The target is a deacetylase PdaC domain-containing protein from Algoriphagus.

Target sequence: MRTASIFCLLVLLSCSKPKEEAQQLSFSDQNFTTESCVGEDCATVKINWPVASESEVGDKINAAVLNRLMAYFRQDTVFDGMEAAAQDFVKSYEDFKKDFPDAPGAWAIEINVNKSYESDSLICLKFSEYEFMGGAHPNSSVNYMTFSKSNGFHLIEDQFILDKEKLLGLTKQAFRQYHDVKEGVSLEEDDRFFLPEEGFFLPNAVGYEGDSLKLTYIPYEIGPYVMGYTELGFSLKELDGIVKK

Starting minibinder: RRKFDMFDIRRFFDLFLAFLRYLKEKGIKEVTEENLEEFFKENDDFSDFPGFSAKRILSFFQDKGSPDDIYKLLN

This is the structural model for those sequences.
Amino acid sequence: MRTASIFCLLVLLSCSKPKEEAQQLSFSDQNFTTESCVGEDCATVKINWPVASESEVGDKINAAVLNRLMAYFRQDTVFDGMEAAAQDFVKSYEDFKKDFPDAPGAWAIEINVNKSYESDSLICLKFSEYEFMGGAHPNSSVNYMTFSKSNGFHLIEDQFILDKEKLLGLTKQAFRQYHDVKEGVSLEEDDRFFLPEEGFFLPNAVGYEGDSLKLTYIPYEIGPYVMGYTELGFSLKELDGIVKK
Amino acid sequence: RRKFDMFDIRRFFDLFLAFLRYLKEKGIKEVTEENLEEFFKENDDFSDFPGFSAKRILSFFQDKGSPDDIYKLLN
């Protein structure tokens, strides 16, 4: 009895650090808008995104999101805030108009970020982007960032896809059905698609949305603009053991 | 290869501007795969960009302007 009481006290006195609990996250909307004109034509920027409440996890998510938003303007430059990134874009517009004064139209970038999924362990943000920098039509894209709620780290594909080979196979089958690729014809033989030497690939836009994993090929990614988006998805139930949840 | 997203659209646009300036300097009035390949030979700044197929790059350029629109920009 007395020896057992000493062991209990020693265990209490040697307290290991408690496991770090998942952060409580709330989000508020942030927006940024600017405009600059060369004569009657203007370059415009409109960006809306969620900002996590201040915490160790929230701060990491917010930093990763902000860095991604600024990289839309120039990938190899770390800007001192969104104003500096947008001023670089406007400068590029002014230089373009100087070099090509008869070029019609004004430039626009529009980015909207929304929380598309949340579980006990993951948060996913969907990036919807629109740009017009002249030419016959605007361009648009989608992408995702998936974060661990326990540490705020941005997860790359290998960190949330548990069975890449199986997901690739499911995606290729759905892709073939989506585009009416005839049985027995390879994607290479079909010849409608932009394929590397390695063949079929998962799209850049892979993320969680509602009860599904979305896999979206954007215009130009695997075919010409007129092909448009290829929008594939699987319920998370179908992907049990294939992706994290 | 690199997955395609908005960063690649911006890089395509930067490539397009540089290519238009190159064509204007050379007095070349049309966009062709041969002219694009010659541009890459003369301009190392885009050395990692051709990781996309020439078919994709040319498709993007053709969507940015018809030959008549590009001719107007170059003159």

Every structure and effect on binding described here is computed from a predicted interface, not measured.

Looking at the first swap, F4->Q, the predicted binding verdict is neutral. The binder's loop residue F4 rests against target I218, Y220 and E221, whereas glutamine finds no lasting partner. Binder F7 picks up I218 and E221, which may compensate. The starting design stays in place.

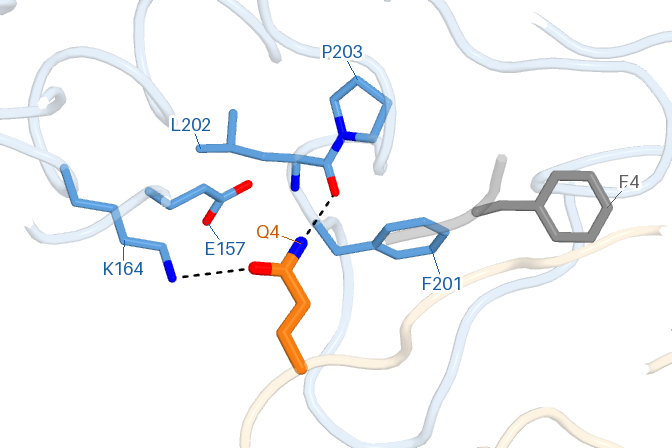
F4->Q near target F201, L202 and P203, with the old binder laid onto the new pose, the old side chain gray, the new one orange and target residues blue. The close-ups each come from a single predicted structure, whose polar contacts are dashed; a bond that most other predictions lack is treated as absent in the text.

Once D5->Q/R21->N is in the sequence, affinity is expected to be lower. Binder D5 forms a salt bridge with target R68 and a hydrogen bond with N204, while R21, in helix 1, pairs with target D99 and lies against F100. The variant cannot be placed reliably. Losing two charge pairs is a plausible cause, though their shares cannot be separated, and both swaps are dropped.

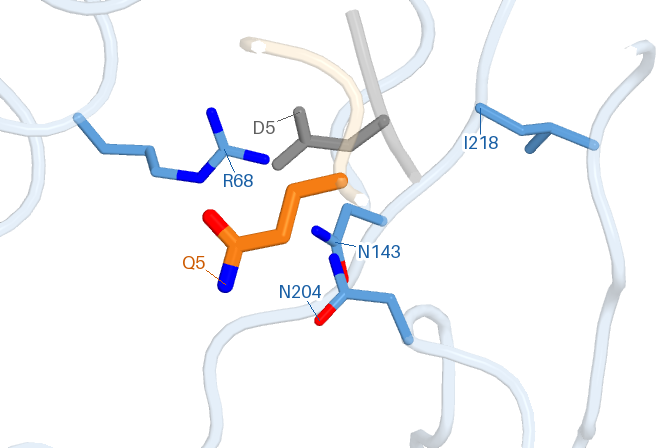
D5->Q beside target R68, N143 and N204.

In terms of predicted binding, R56->H/S59->E in helix 3 is neither a gain nor a loss. Binder R56 leans on target F194 and hydrogen-bonds to the backbone of Y220 and E221; histidine only grazes F194. Position 59 goes from marginal contact to none that persists. The arginine's hydrogen bonds appear dispensable, and the design stays as it was.

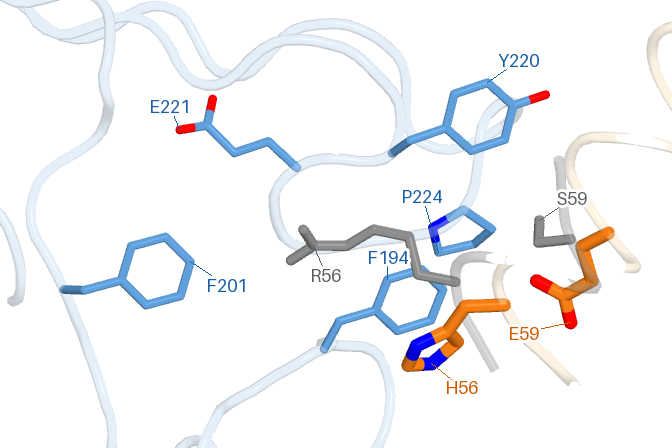
R56->H/S59->E near target F194, Y220 and E221.

The F4->I variant shows essentially unchanged binding in the model. Isoleucine keeps target Y220 and E221 but gives up I218, and binder K3 gains target F201. An aromatic ring seems unnecessary here, but the swap offers no advantage and is not kept.

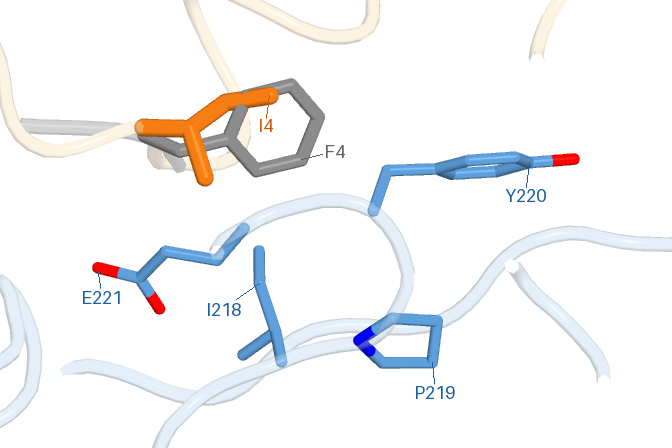
F4->I beside target I218, Y220 and E221.

For F4->L/F60->H, the computed verdict is neutral. Leucine also holds target Y220 and E221, and its backbone hydrogen-bonds to N204. In helix 3, histidine meets target Y220 as F60 did, one ring standing in for another. The pose shifts without a net benefit, so neither swap is retained.

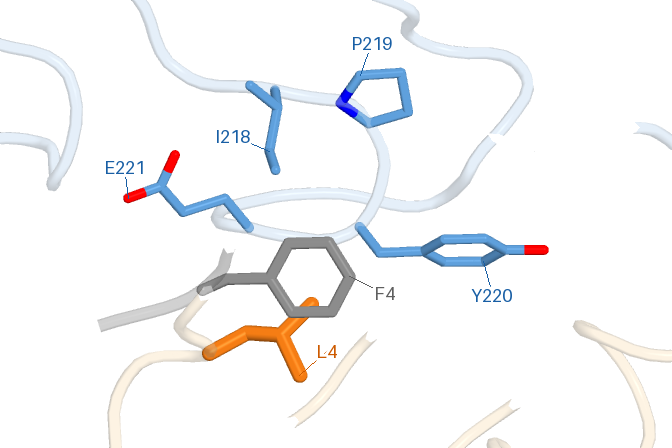
F4->L beside target I218, Y220 and E221.

With R56->V in the sequence, predicted affinity is about the same. Valine still touches target F194, but its side chain cannot hydrogen-bond to Y220 or E221. This step again suggests that binder position 56 can do without a charge. The starting design remains the best so far.

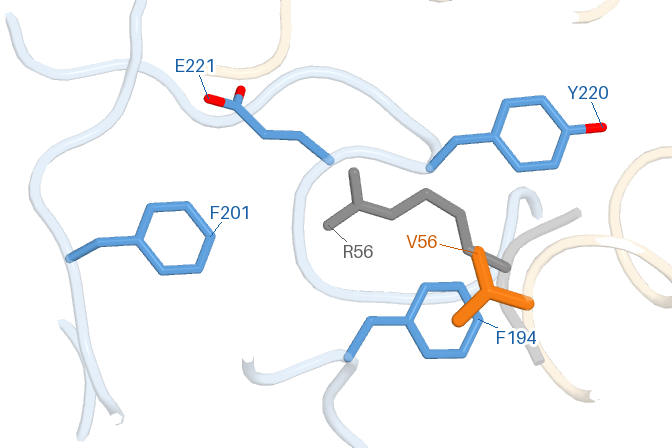
R56->V near target F194, Y220 and E221.

In modelled binding, G65->Y is an improvement over the best design so far. The binder's loop glycine has no stable contact. Tyrosine lies over target G134 and G135 and hydrogen-bonds to the backbone of M133 and G135, while neighboring binder K64 gains target H137. Glycines leave their backbone exposed, which probably suits a flat ring with a polar tip. The swap is carried forward.

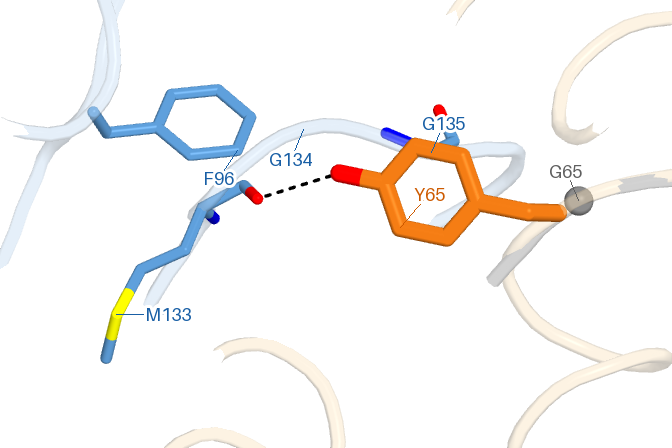
G65->Y beside target M133, G134 and G135.

The R1->M/D14->Q variant shows better predicted binding. Methionine brushes target P196, where arginine had no regular partner. In helix 1, D14 only skims target R74, but the longer glutamine hydrogen-bonds to the backbone of F73. An amide can donate to a backbone carbonyl, as a carboxylate cannot. This may help, although neither swap is tested alone. Both are kept.

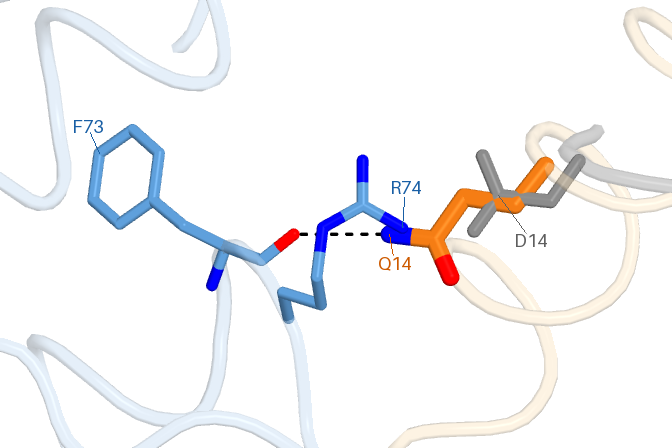
D14->Q beside target F73 and R74.

Looking at K3->I/S59->Y, the predicted verdict is unfavorable. Isoleucine keeps the lysine's contact with target F201 and adds N204 and E221, but loses a hydrogen bond to the L202 backbone. Tyrosine only just reaches target F194 and P224. Elsewhere, binder F4 loses target I218 and binder L17 loses W107. Either swap could be responsible, and both are set aside.

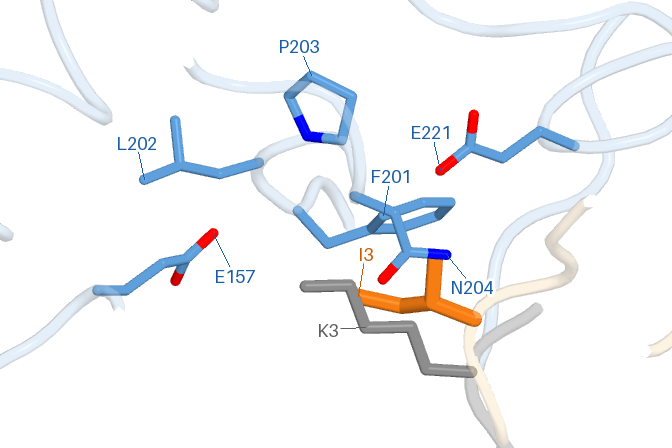
K3->I near target F201, L202, N204 and E221.

Once I9->V is in helix 1, affinity is predicted to be lower. Both side chains touch target E131 and N139, so the contacts do not explain the decline. Valine is one carbon smaller and may fit less snugly against these strands. I9 stays.

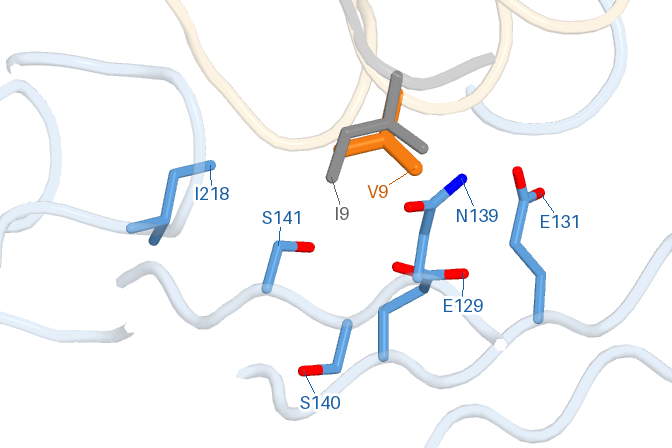
I9->V beside target E131, N139 and S140.

In terms of computed binding, F4->K is a large step backward. Lysine abandons target I218, Y220 and E221 for F201, and the backbone hydrogen bond to N204 disappears. Binder K3 also loses its hold on target F201 and L202. Since glutamine was tolerated in the starting design, losing the ring is probably not the whole explanation; another positive charge may unsettle this loop. The swap is discarded.

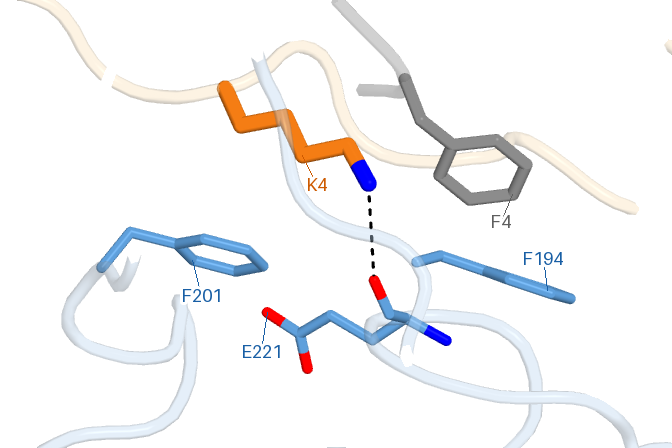
F4->K near target F194, F201 and E221, with the old binder laid onto the new pose.

The R2->K/K3->I/K64->V variant is predicted to bind better. Position 2 stays free of lasting contacts, while I3 settles against target P196, F201 and E221, a partly nonpolar patch suited to isoleucine. V64 gives up the lysine's contacts with target G134 and H137 but keeps the backbone hydrogen bond to A136. Binder R10 gains target F89 and E131 while losing Y72 and F73. No swap can claim the gain alone, but K3->I is evidently acceptable in this company. All three are carried forward.

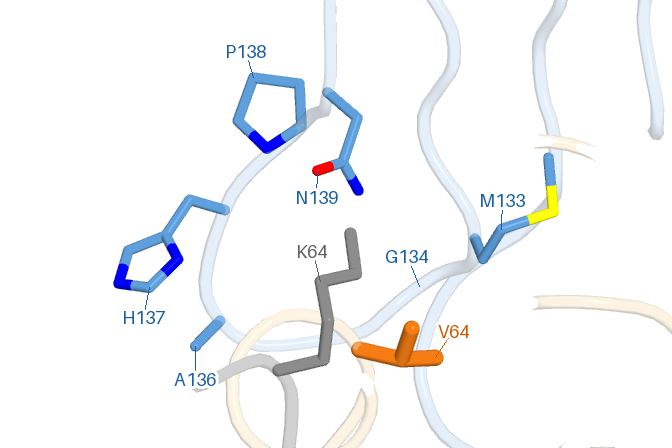
K64->V near target G134, A136 and H137.

For F4->Y/R10->K/D63->K, the predicted verdict is strongly unfavorable. Beforehand, binder F4 rests on target I218 and Y220, R10 lies on F89 and forms a salt bridge with E131, and D63 contacts H137 and hydrogen-bonds to Y220. Afterward, no dependable pose emerges. Reversing the charge at 63 or losing the arginine's flat head group could each be disruptive, and the tyrosine cannot be cleared either. None is kept.

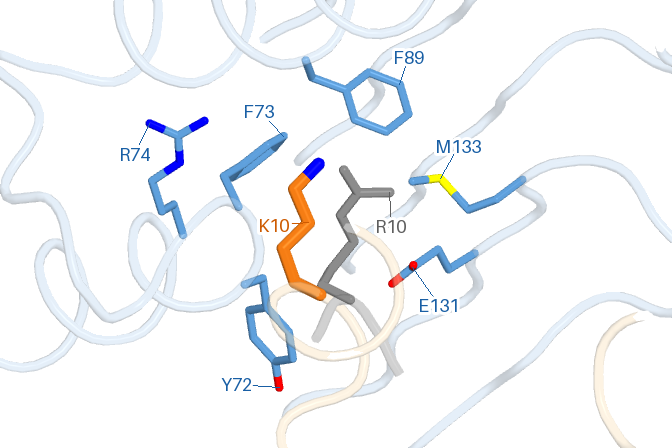
R10->K near target Y72, F89 and E131.

With R56->F/D69->M in the sequence, affinity is expected to be higher. Phenylalanine keeps contact with target F194 but gives up the hydrogen bond to Y220. In helix 4, methionine reaches target G135 and A136, where aspartate had no steady contact. Extra nonpolar coverage is a plausible explanation, though the two contributions are not separated. The pair joins the best design so far.

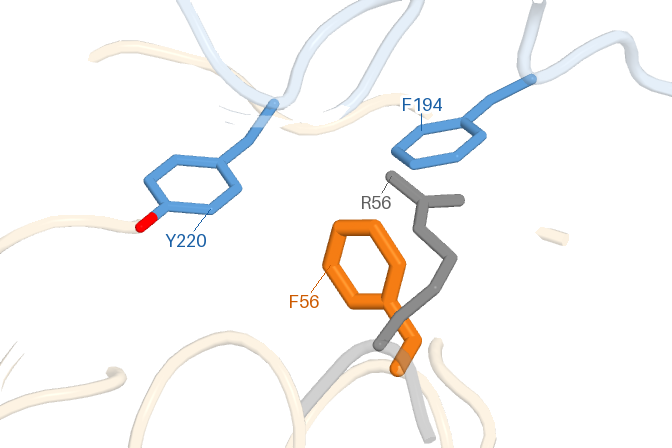
R56->F beside target F194 and Y220.

In predicted binding, D5->K is a major setback. Binder D5 sits against target N204, and lysine loses that contact without finding another. The adjoining loop loosens too: binder I3 leaves target P196 and F201, and F4 leaves I218. Aspartate paired with target R68 in the starting design, so a positive charge may be repelled here. D5 is retained.

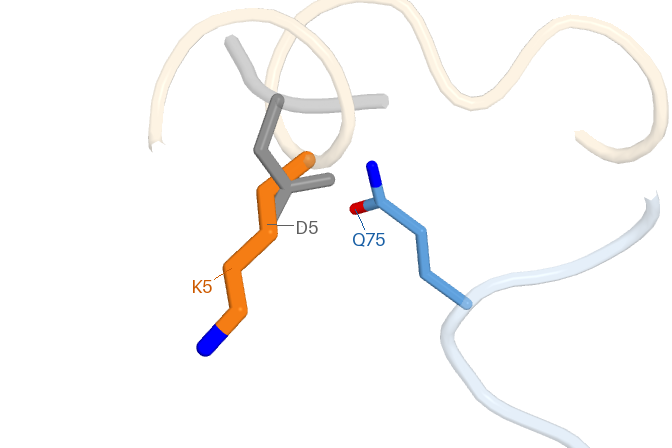
D5->K with target Q75, the old binder laid onto the new pose.

The I9->V/S59->Y variant shows much poorer binding in the model. Valine retains target N139 but loses E131 and S140. Tyrosine, unlike serine, presses against target F194 and Y220, yet the pose shifts and binder I3 loses F201 and E221. I9->V was already unfavorable alone, and the bulk at 59 may add to the problem. Both swaps are dropped.

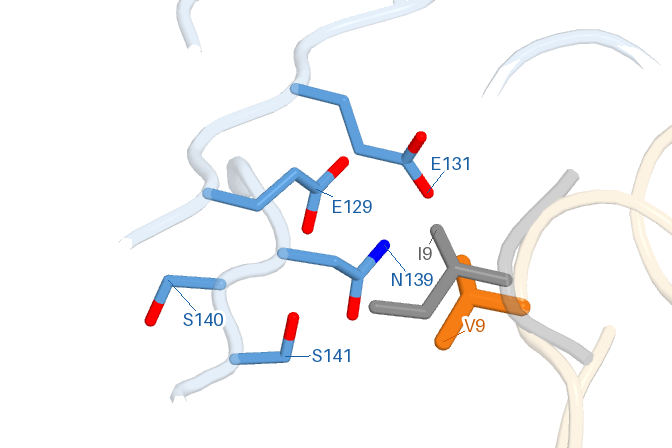
I9->V near target E131, N139 and S140.

The best design overall carries R1->M/R2->K/K3->I/D14->Q/R56->F/K64->V/G65->Y/D69->M. It has a confidently modelled interface and is predicted to bind far better than the starting design.

Final sequence: MKIFDMFDIRRFFQLFLAFLRYLKEKGIKEVTEENLEEFFKENDDFSDFPGFSAKFILSFFQDVYSPDMIYKLLN

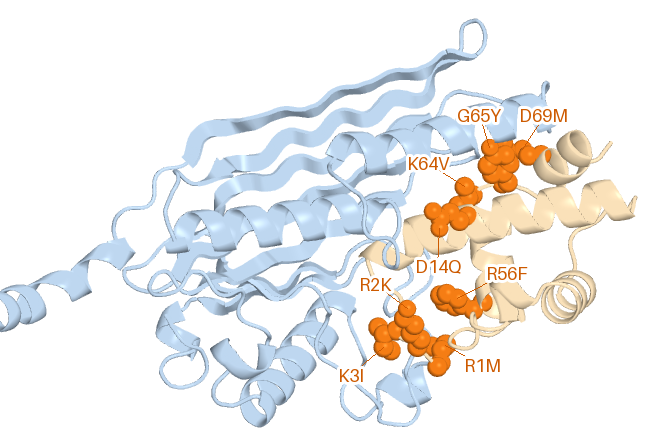
The whole final complex, with the target pale blue, the binder pale orange and side chains that differ from the start as orange spheres.

Against this target, the predictions favor broad nonpolar contact with a few well-placed polar groups. In helix 1, binder M6 and F7 cover target R68 and Y72, and I9 fits against E131 and N139. Binder F13, L17 and L20 continue along target M133, W107, F96 and F100, though they are never varied. The favored polar partners are binder D5 at target N204, R10 at E131, Q14 at the F73 backbone, R21 at D99 and D63 at Y220, most supported only by combined swaps.

The clearest single predicted gain is tyrosine at binder position 65, over the backbone of target M133 to G135. Nonpolar side chains at 3, facing target F201, at 56, facing F194, and at 69, facing A136, are favored as parts of combinations. Positions 4 and 56 tolerate several side chains. The predictions argue against lysine at 4 or 5 and against shortening I9 to valine, and, less certainly, against tyrosine at 59 or disturbing the charged residues at 10, 21 and 63.